Designing a minibinder for a polyketide cyclase, one mutation at a time

The target is a polyketide cyclase from Thermosporothrix, and the binder is a 63-residue helical minibinder. Every verdict on binding below comes from a computed estimate of the interface, and the structures are modelled too; nothing here was measured.

Target sequence: MGYIRNAIVIAAPLDDVFRLTSNVRTWPTLFCEYESCTVLDEGPDTVTFRLTTHPDEQGKQCSREMVRHISQERRLTVAELLSSDEPLARLVVRWWYDPIEEHSTVMTWEQEFSLQECAPISDEKAVNYFSEQAKQQQAVMKERVERLWTSAVQERLF

Starting design: NKENDKIIESYEKAIKKNPKDIKLLKEFAKFLFMIFSETDDSELQAEYVKIYDKYSIKLEKLQ

Predicted structure:
Amino acid sequence: MGYIRNAIVIAAPLDDVFRLTSNVRTWPTLFCEYESCTVLDEGPDTVTFRLTTHPDEQGKQCSREMVRHISQERRLTVAELLSSDEPLARLVVRWWYDPIEEHSTVMTWEQEFSLQECAPISDEKAVNYFSEQAKQQQAVMKERVERLWTSAVQERLF
Amino acid sequence: NKENDKIIESYEKAIKKNPKDIKLLKEFAKFLFMIFSETDDSELQAEYVKIYDKYSIKLEKLQ
């Protein structure tokens, strides 16, 4: 059983951060890890999708299928693993957003996972690995969202 | 939408002719940000965000 929590400050308003990052179709653009996101099914507050990573040095790609529940009112998403090429038995991912000021947002990711018995690594090593990956992914997303927002603010002011 | 596609095509043609024109790039980025912020269509939003990211990177390299 592993548990990971990462938070980052994004210099953009809560509604813009939530609207942009909650759309899984933007994730190949906002994350460095994903080559594609394919929507498999979609309802008013639910999306089922497949994420595929970029090929590694050996040409290997991994895919996950997830179902994601979106609460507009609570600014909260909860995703659950349906299937994976990785040795994951269970994954639950929660994202939520808190405003700091008019133009800054804290984006928090919470991940809870279990490995399959055949997994080649311990829970502790997996927690360390996924925590570092989440930190890197949050930093990339922060940079990309802030670039989008900063350019728009400068253009609107002038 | 058809109007936005025509505007995007026109900007991309102009930038191809003048790829280091910072003023033109800023105008295009502003337009792209506006339309991806206003659309309720998640497929169109993702398309516009992708185009905006491409030209934001170009603009950053020139500044």

The starting design meets the target through its second and third helices and the loop between them. On helix 2, K26 and K30 pack on the target's E155, and F33 packs on A152 and R156. At the end of that helix, F36 and S37 make backbone hydrogen bonds to the target's R19, as does T39 in the loop. Helix 3 opens with S42, which bonds to N23 through its backbone and also to R25. Further along, E43 forms a salt bridge with R25, Q45 bonds to N23, and A46 and V49 pack around R25, T26 and T29. Y52 covers L148 and S151, while D53 and E60 form salt bridges with R147.

Each candidate below carries its mutations on top of the running best, and replaces it only if it is predicted to bind better.

1. Might the F36V variant be expected to bind the target more poorly than the starting design? Prediction: yes, much poorer binding is expected, so the starting design remains the running best. F36 sits late in helix 2, where its backbone bonds to the target's R19. With valine there, the model no longer settles on a trustworthy placement, so there are no new contacts to compare. Valine is smaller and not aromatic, and the lost bulk may be what matters.

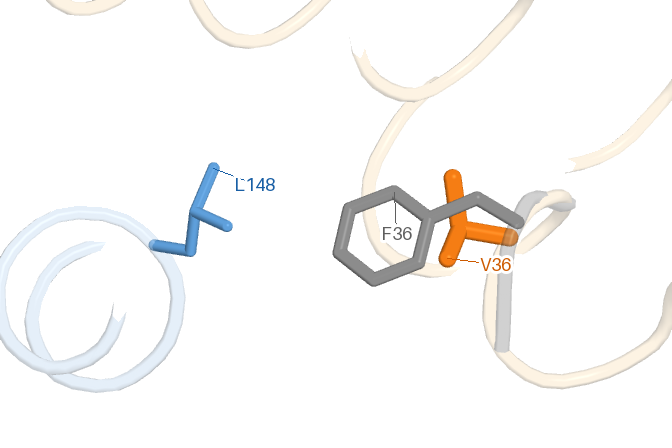
F36V laid onto the pose of the starting design, with the old side chain in gray, the new one in orange and the target's L148 in blue. Dashes in these pictures mark polar contacts in a single prediction; the text counts only contacts that most of the models share.

2. Is complex formation with the target favoured or disfavoured by S42G? Prediction: favoured, and S42G joins the running best. S42 begins helix 3, holding N23 through its backbone and also bonding to the target's R25. Glycine has no side chain to offer; the backbone bond to N23 stays and the bond to R25 goes. The contacts therefore don't explain the predicted gain. They suggest only that the link to R25 is dispensable.

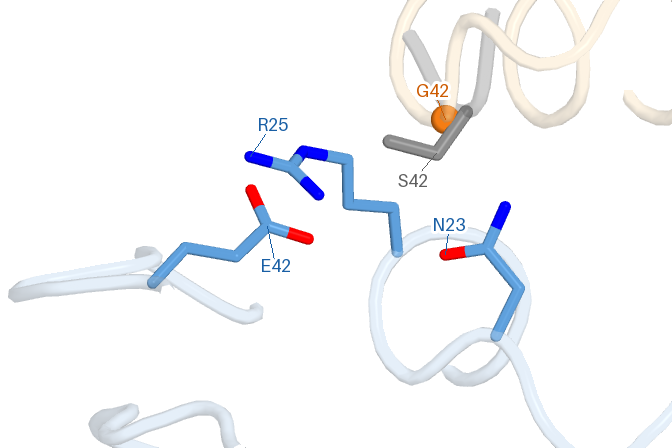
S42G at the start of helix 3, with the target's N23, R25 and E42.

3. Is the variant carrying F36Y and Q45T worth pursuing for binding? Prediction: no, it is expected to bind far worse, and the running best stands. Before the change, F36 packs on the target's R19 and L20 as well as making its backbone bond to R19, and Q45 on helix 3 bonds to N23. Afterwards neither residue has a reliable placement. Tyrosine keeps the aromatic ring but adds a polar hydroxyl, which may sit poorly beside L20. Threonine is shorter than glutamine, and the pair leaves their shares of the loss unresolved.

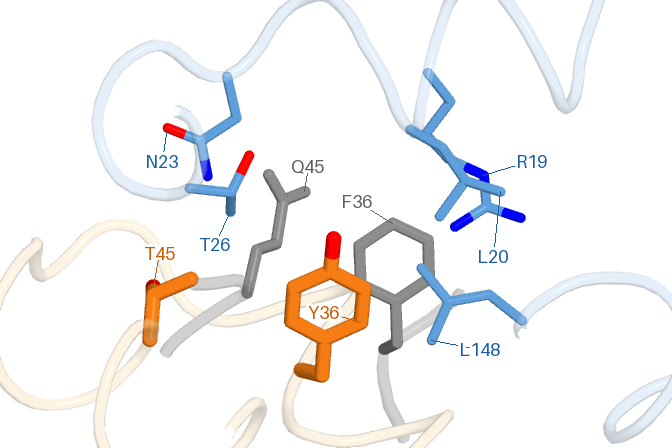
F36Y and Q45T, with the target's R19, L20, N23, T26 and L148.

4. Should I prioritize K50E when choosing which binders to make? Prediction: no, deprioritize it; binding is expected to fall, and the running best is unchanged. K50 lies mid-helix 3 at the fringe of the interface, with only a glancing contact to the target's T29. Glutamate makes the same slight contact, so the contacts give no reason for the drop. The mutation does swap a positive charge for a negative one, and that reversal is the most obvious suspect.

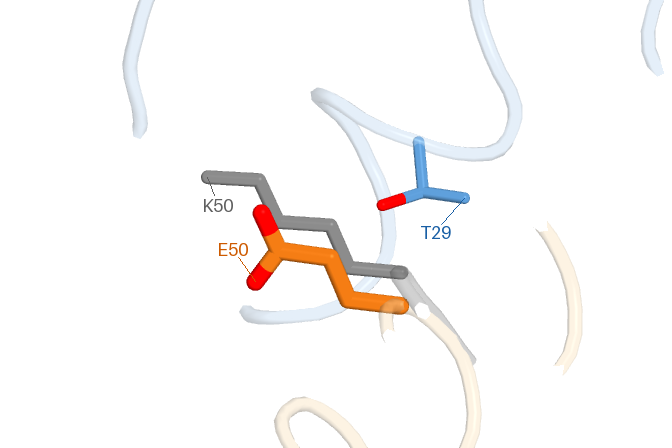
K50E on helix 3, with the target's T29.

5. I wonder if you could help me understand the effect of S37N together with E47K on how well the binder recognises the target. Prediction: recognition improves by a large margin, and both mutations are carried forward. S37, at the end of helix 2, offers R19 a backbone hydrogen bond. N37 keeps it and adds a second bond to R19 from its side chain, a natural role for a polar amide beside arginine. Residue 47, on helix 3, has no lasting contact with the target before or after. Elsewhere A29 gains packing on S151 and A46 loses T26. The new bond is a plausible contributor, but the two mutations were not separated.

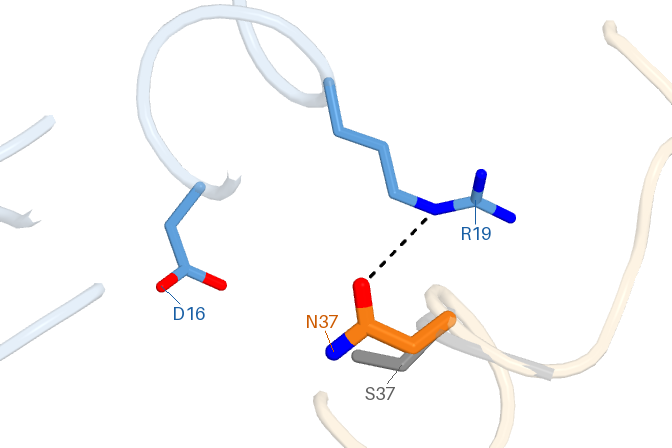
S37N at the end of helix 2, with the target's D16 and R19.

6. Y52L: keep or toss, binding-wise? Prediction: keep; binding is expected to improve, and L52 enters the running best. Y52, on helix 3, packs on the target's L148 and bonds to that residue's backbone. Leucine gives up the bond but still packs on L148. In the new model F33 also reaches L20, and D53 packs on L148. A purely greasy side chain may simply suit this leucine better than one carrying a hydroxyl.

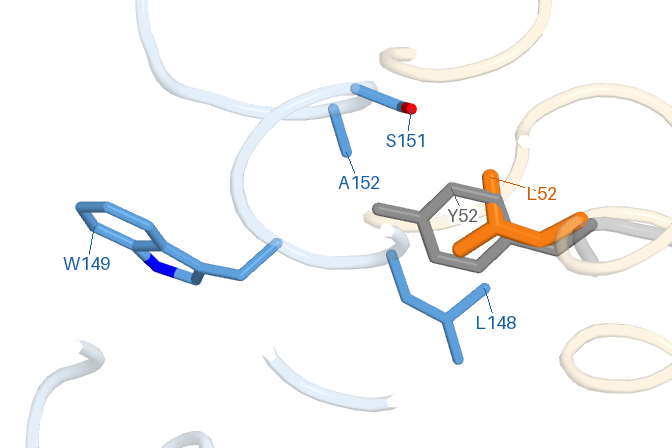
Y52L on helix 3, with the target's L148, W149, S151 and A152.

7. Might the Q63H variant be expected to bind the target more poorly? Prediction: no; binding should be similar, and the running best keeps Q63. This is the binder's last residue, which makes only a passing contact with the target's R156. Histidine makes no steady contact at all. With so little to lose, a neutral result is unsurprising.

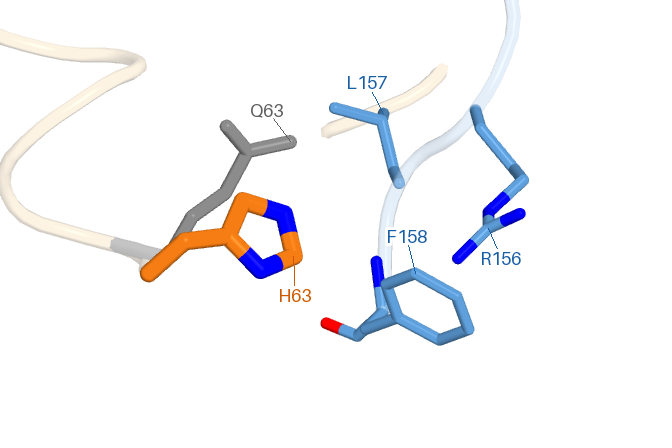
Q63H at the binder's end, with the target's R156, L157 and F158.

8. Is complex formation with the target favoured or disfavoured by F33Y? Prediction: neither; formation is essentially unaffected, and F33 stays. F33 is a broad anchor on helix 2, packing on the target's D16, L20, W149, A152 and V153. Tyrosine holds on to the last four and trades its packing on D16 for a hydrogen bond to that acid. The ring appears to do most of the work, with the added hydroxyl neither helping nor hurting noticeably.

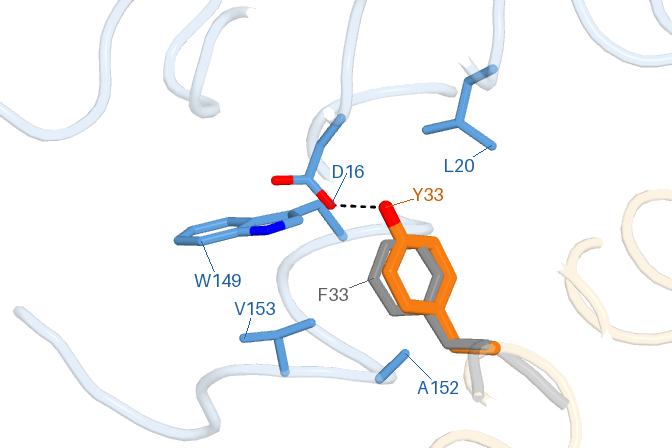
F33Y on helix 2, with the target's D16, L20, W149, A152 and V153.

9. Is the variant carrying S56Y and Q63Y worth pursuing for binding? Prediction: no, it is expected to bind far worse, and the running best stands. S56, late in helix 3, bonds to the target's R147 and packs on R147 and L148. Y56 loses the bond and packs on R147 and S151, while Y63 finds F158. E60 gains a salt bridge with R147, but D53 loses its own, along with its packing on L148, and A29 lets go of S151. A bulky ring at 56 may disturb its neighbours, though the pair leaves the blame shared.

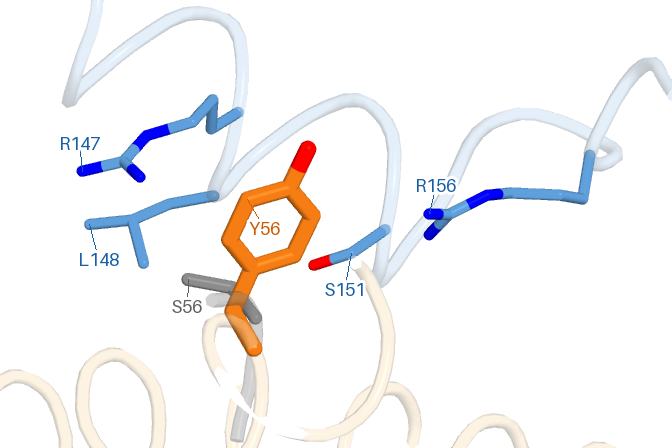
S56Y on helix 3, with the target's R147, L148, S151 and R156.

10. Should I prioritize A46T when choosing which binders to make? Prediction: no particular reason; binding is expected to be unchanged, and A46 stays. A46 packs on the target's R25 from helix 3. Threonine keeps that, adds packing on T26 and forms a hydrogen bond to N23. Meanwhile V49 loses its packing on T29 and D53 its packing on L148. The new contacts may be offset by the lost ones.

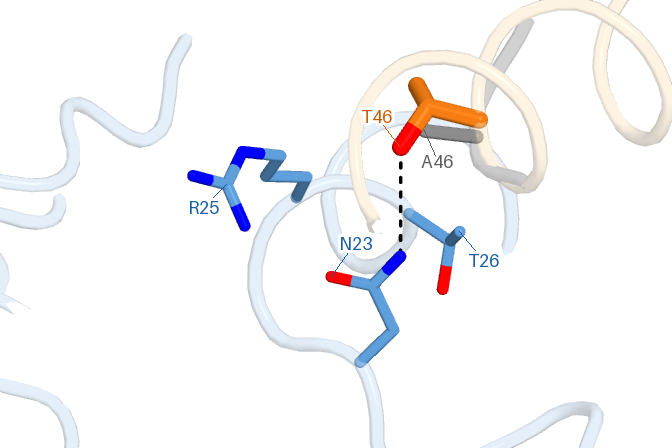
A46T on helix 3, with the target's N23, R25 and T26.

11. I wonder if you could help me understand the effect of K30Q on how well the binder recognises the target. Prediction: recognition looks essentially the same, so K30 is retained. In the running best, K30 packs on the target's A152 from helix 2. Glutamine does the same and also touches Q154, while D53 loses its packing on L148. The lysine's charge seems unnecessary here, since a neutral side chain covers the same alanine.

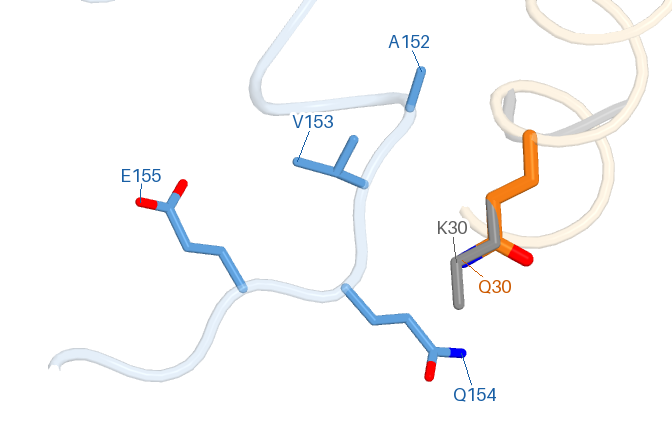
K30Q on helix 2, with the target's A152, V153, Q154 and E155.

12. T39E: keep or toss, binding-wise? Prediction: either; binding is expected to be unaffected, and the running best keeps T39. This loop residue contacts the target's R19 through its backbone, and the glutamate variant makes the same bond. Because the backbone makes the contact, the side chain can plausibly change without much consequence. Glutamate's negative charge gains no listed contact with R19.

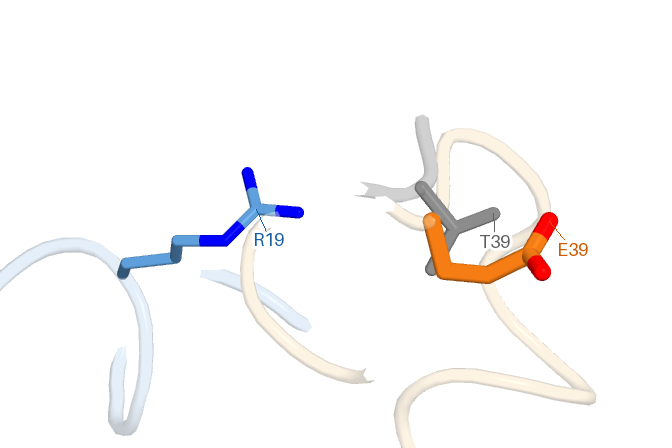
T39E in the loop between helices 2 and 3, with the target's R19.

13. Might the K50L variant be expected to bind the target more poorly? Prediction: no; binding should be similar, and K50 remains. Leucine, like lysine, only grazes the target's T29. Position 50 therefore seems not to need a positive charge. Since K50E was predicted to weaken binding in an earlier background, the negative charge itself looks like the likelier problem there.

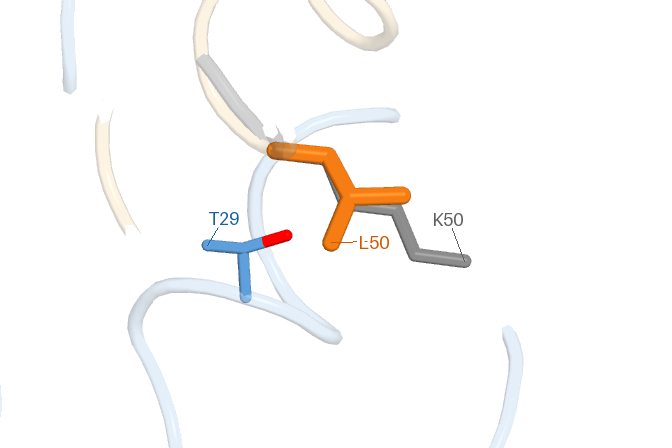
K50L on helix 3, with the target's T29.

14. Is complex formation with the target favoured or disfavoured by I57K? Prediction: neither; formation is expected to be unaffected, and I57 stays. I57 packs on the target's R147 near the end of helix 3. Lysine still packs there, but brings one positive charge close to another, and D53 loses its packing on L148. Like charges repel, yet no predicted cost appears, perhaps because the lysine is flexible enough to ease away.

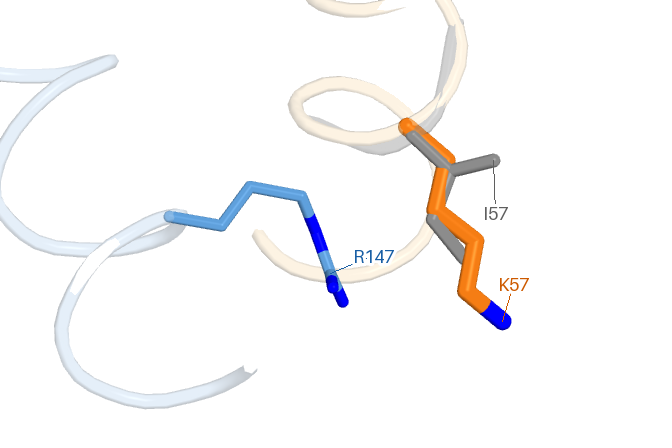
I57K on helix 3, with the target's R147.

15. Is the variant carrying T39W and S56H worth pursuing for binding? Prediction: no, it is expected to bind far worse, and the running best is kept. W39 retains the loop's backbone bond to R19. H56 still packs on the target's R147 but loses S56's hydrogen bond to it and its packing on L148. E43 and E60 gain salt bridges with R25 and R147, while packing by A29 on S151, D53 on L148 and I57 on R147 disappears. Losing the small, polar serine may contribute, but tryptophan's large side chain could matter too.

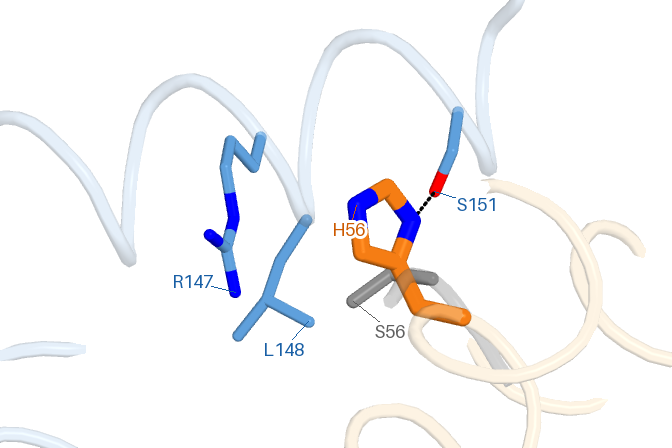
S56H on helix 3, with the target's R147, L148 and S151.

16. Should I prioritize the variant with F36L and Q45R when choosing which binders to make? Prediction: no, deprioritize it; binding is expected to fall sharply, and the running best stands. F36 packs on the target's R19 and L20 and makes its backbone bond to R19, while Q45 bonds to N23. With both replaced, the model gives no dependable placement for either. Leucine is greasy but lacks the aromatic ring, which may be what this spot needs. Arginine also brings a positive charge towards a region containing R19 and R25, so the cause remains shared.

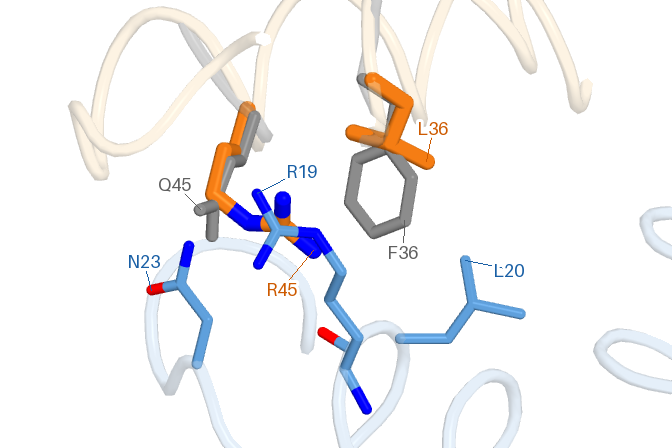
Q45R and F36L laid onto the pose of the earlier design, with the target's R19, L20 and N23.

The overall best is the starting design plus S42G, S37N, E47K and Y52L, and it is predicted to bind far better than the start.

Final design: NKENDKIIESYEKAIKKNPKDIKLLKEFAKFLFMIFNETDDGELQAKYVKILDKYSIKLEKLQ

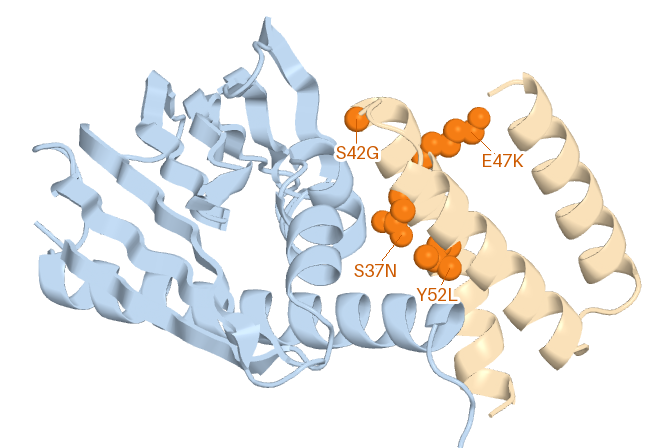
The whole final complex, with the target in pale blue, the binder in pale orange, and the side chains that differ from the start as orange spheres.

What does this target want from a binder? The predictions favor a phenylalanine at 36, against the target's R19 and L20. Valine alone was predicted to be very costly, and tyrosine and leucine fared as badly, though each came with a change at 45. Position 33 wants an aromatic ring for the pocket around L20, W149 and A152, and phenylalanine or tyrosine will do. Position 52 favors leucine against L148.

Polar contacts matter around the arginines. Asparagine at 37 adds a bond to R19, although its benefit was never separated from E47K. Serine at 56 bonds to R147, and both larger aromatic replacements accompanied large predicted losses, each alongside another mutation. The acids at 43, 53 and 60 suit R25 and R147 by charge, but were not themselves tested. Glutamine at 45 bonds to N23, and its importance is unresolved. Glycine is favored at 42, for reasons the contacts leave open.

Other positions are forgiving: 30, 46, 57 and 63 each accepted the one single change tried, and 39 accepted glutamate. Position 50 accepts lysine or leucine, but glutamate is best avoided. Above all, the predictions advise against disturbing F36, and advise caution about putting bulk at 56.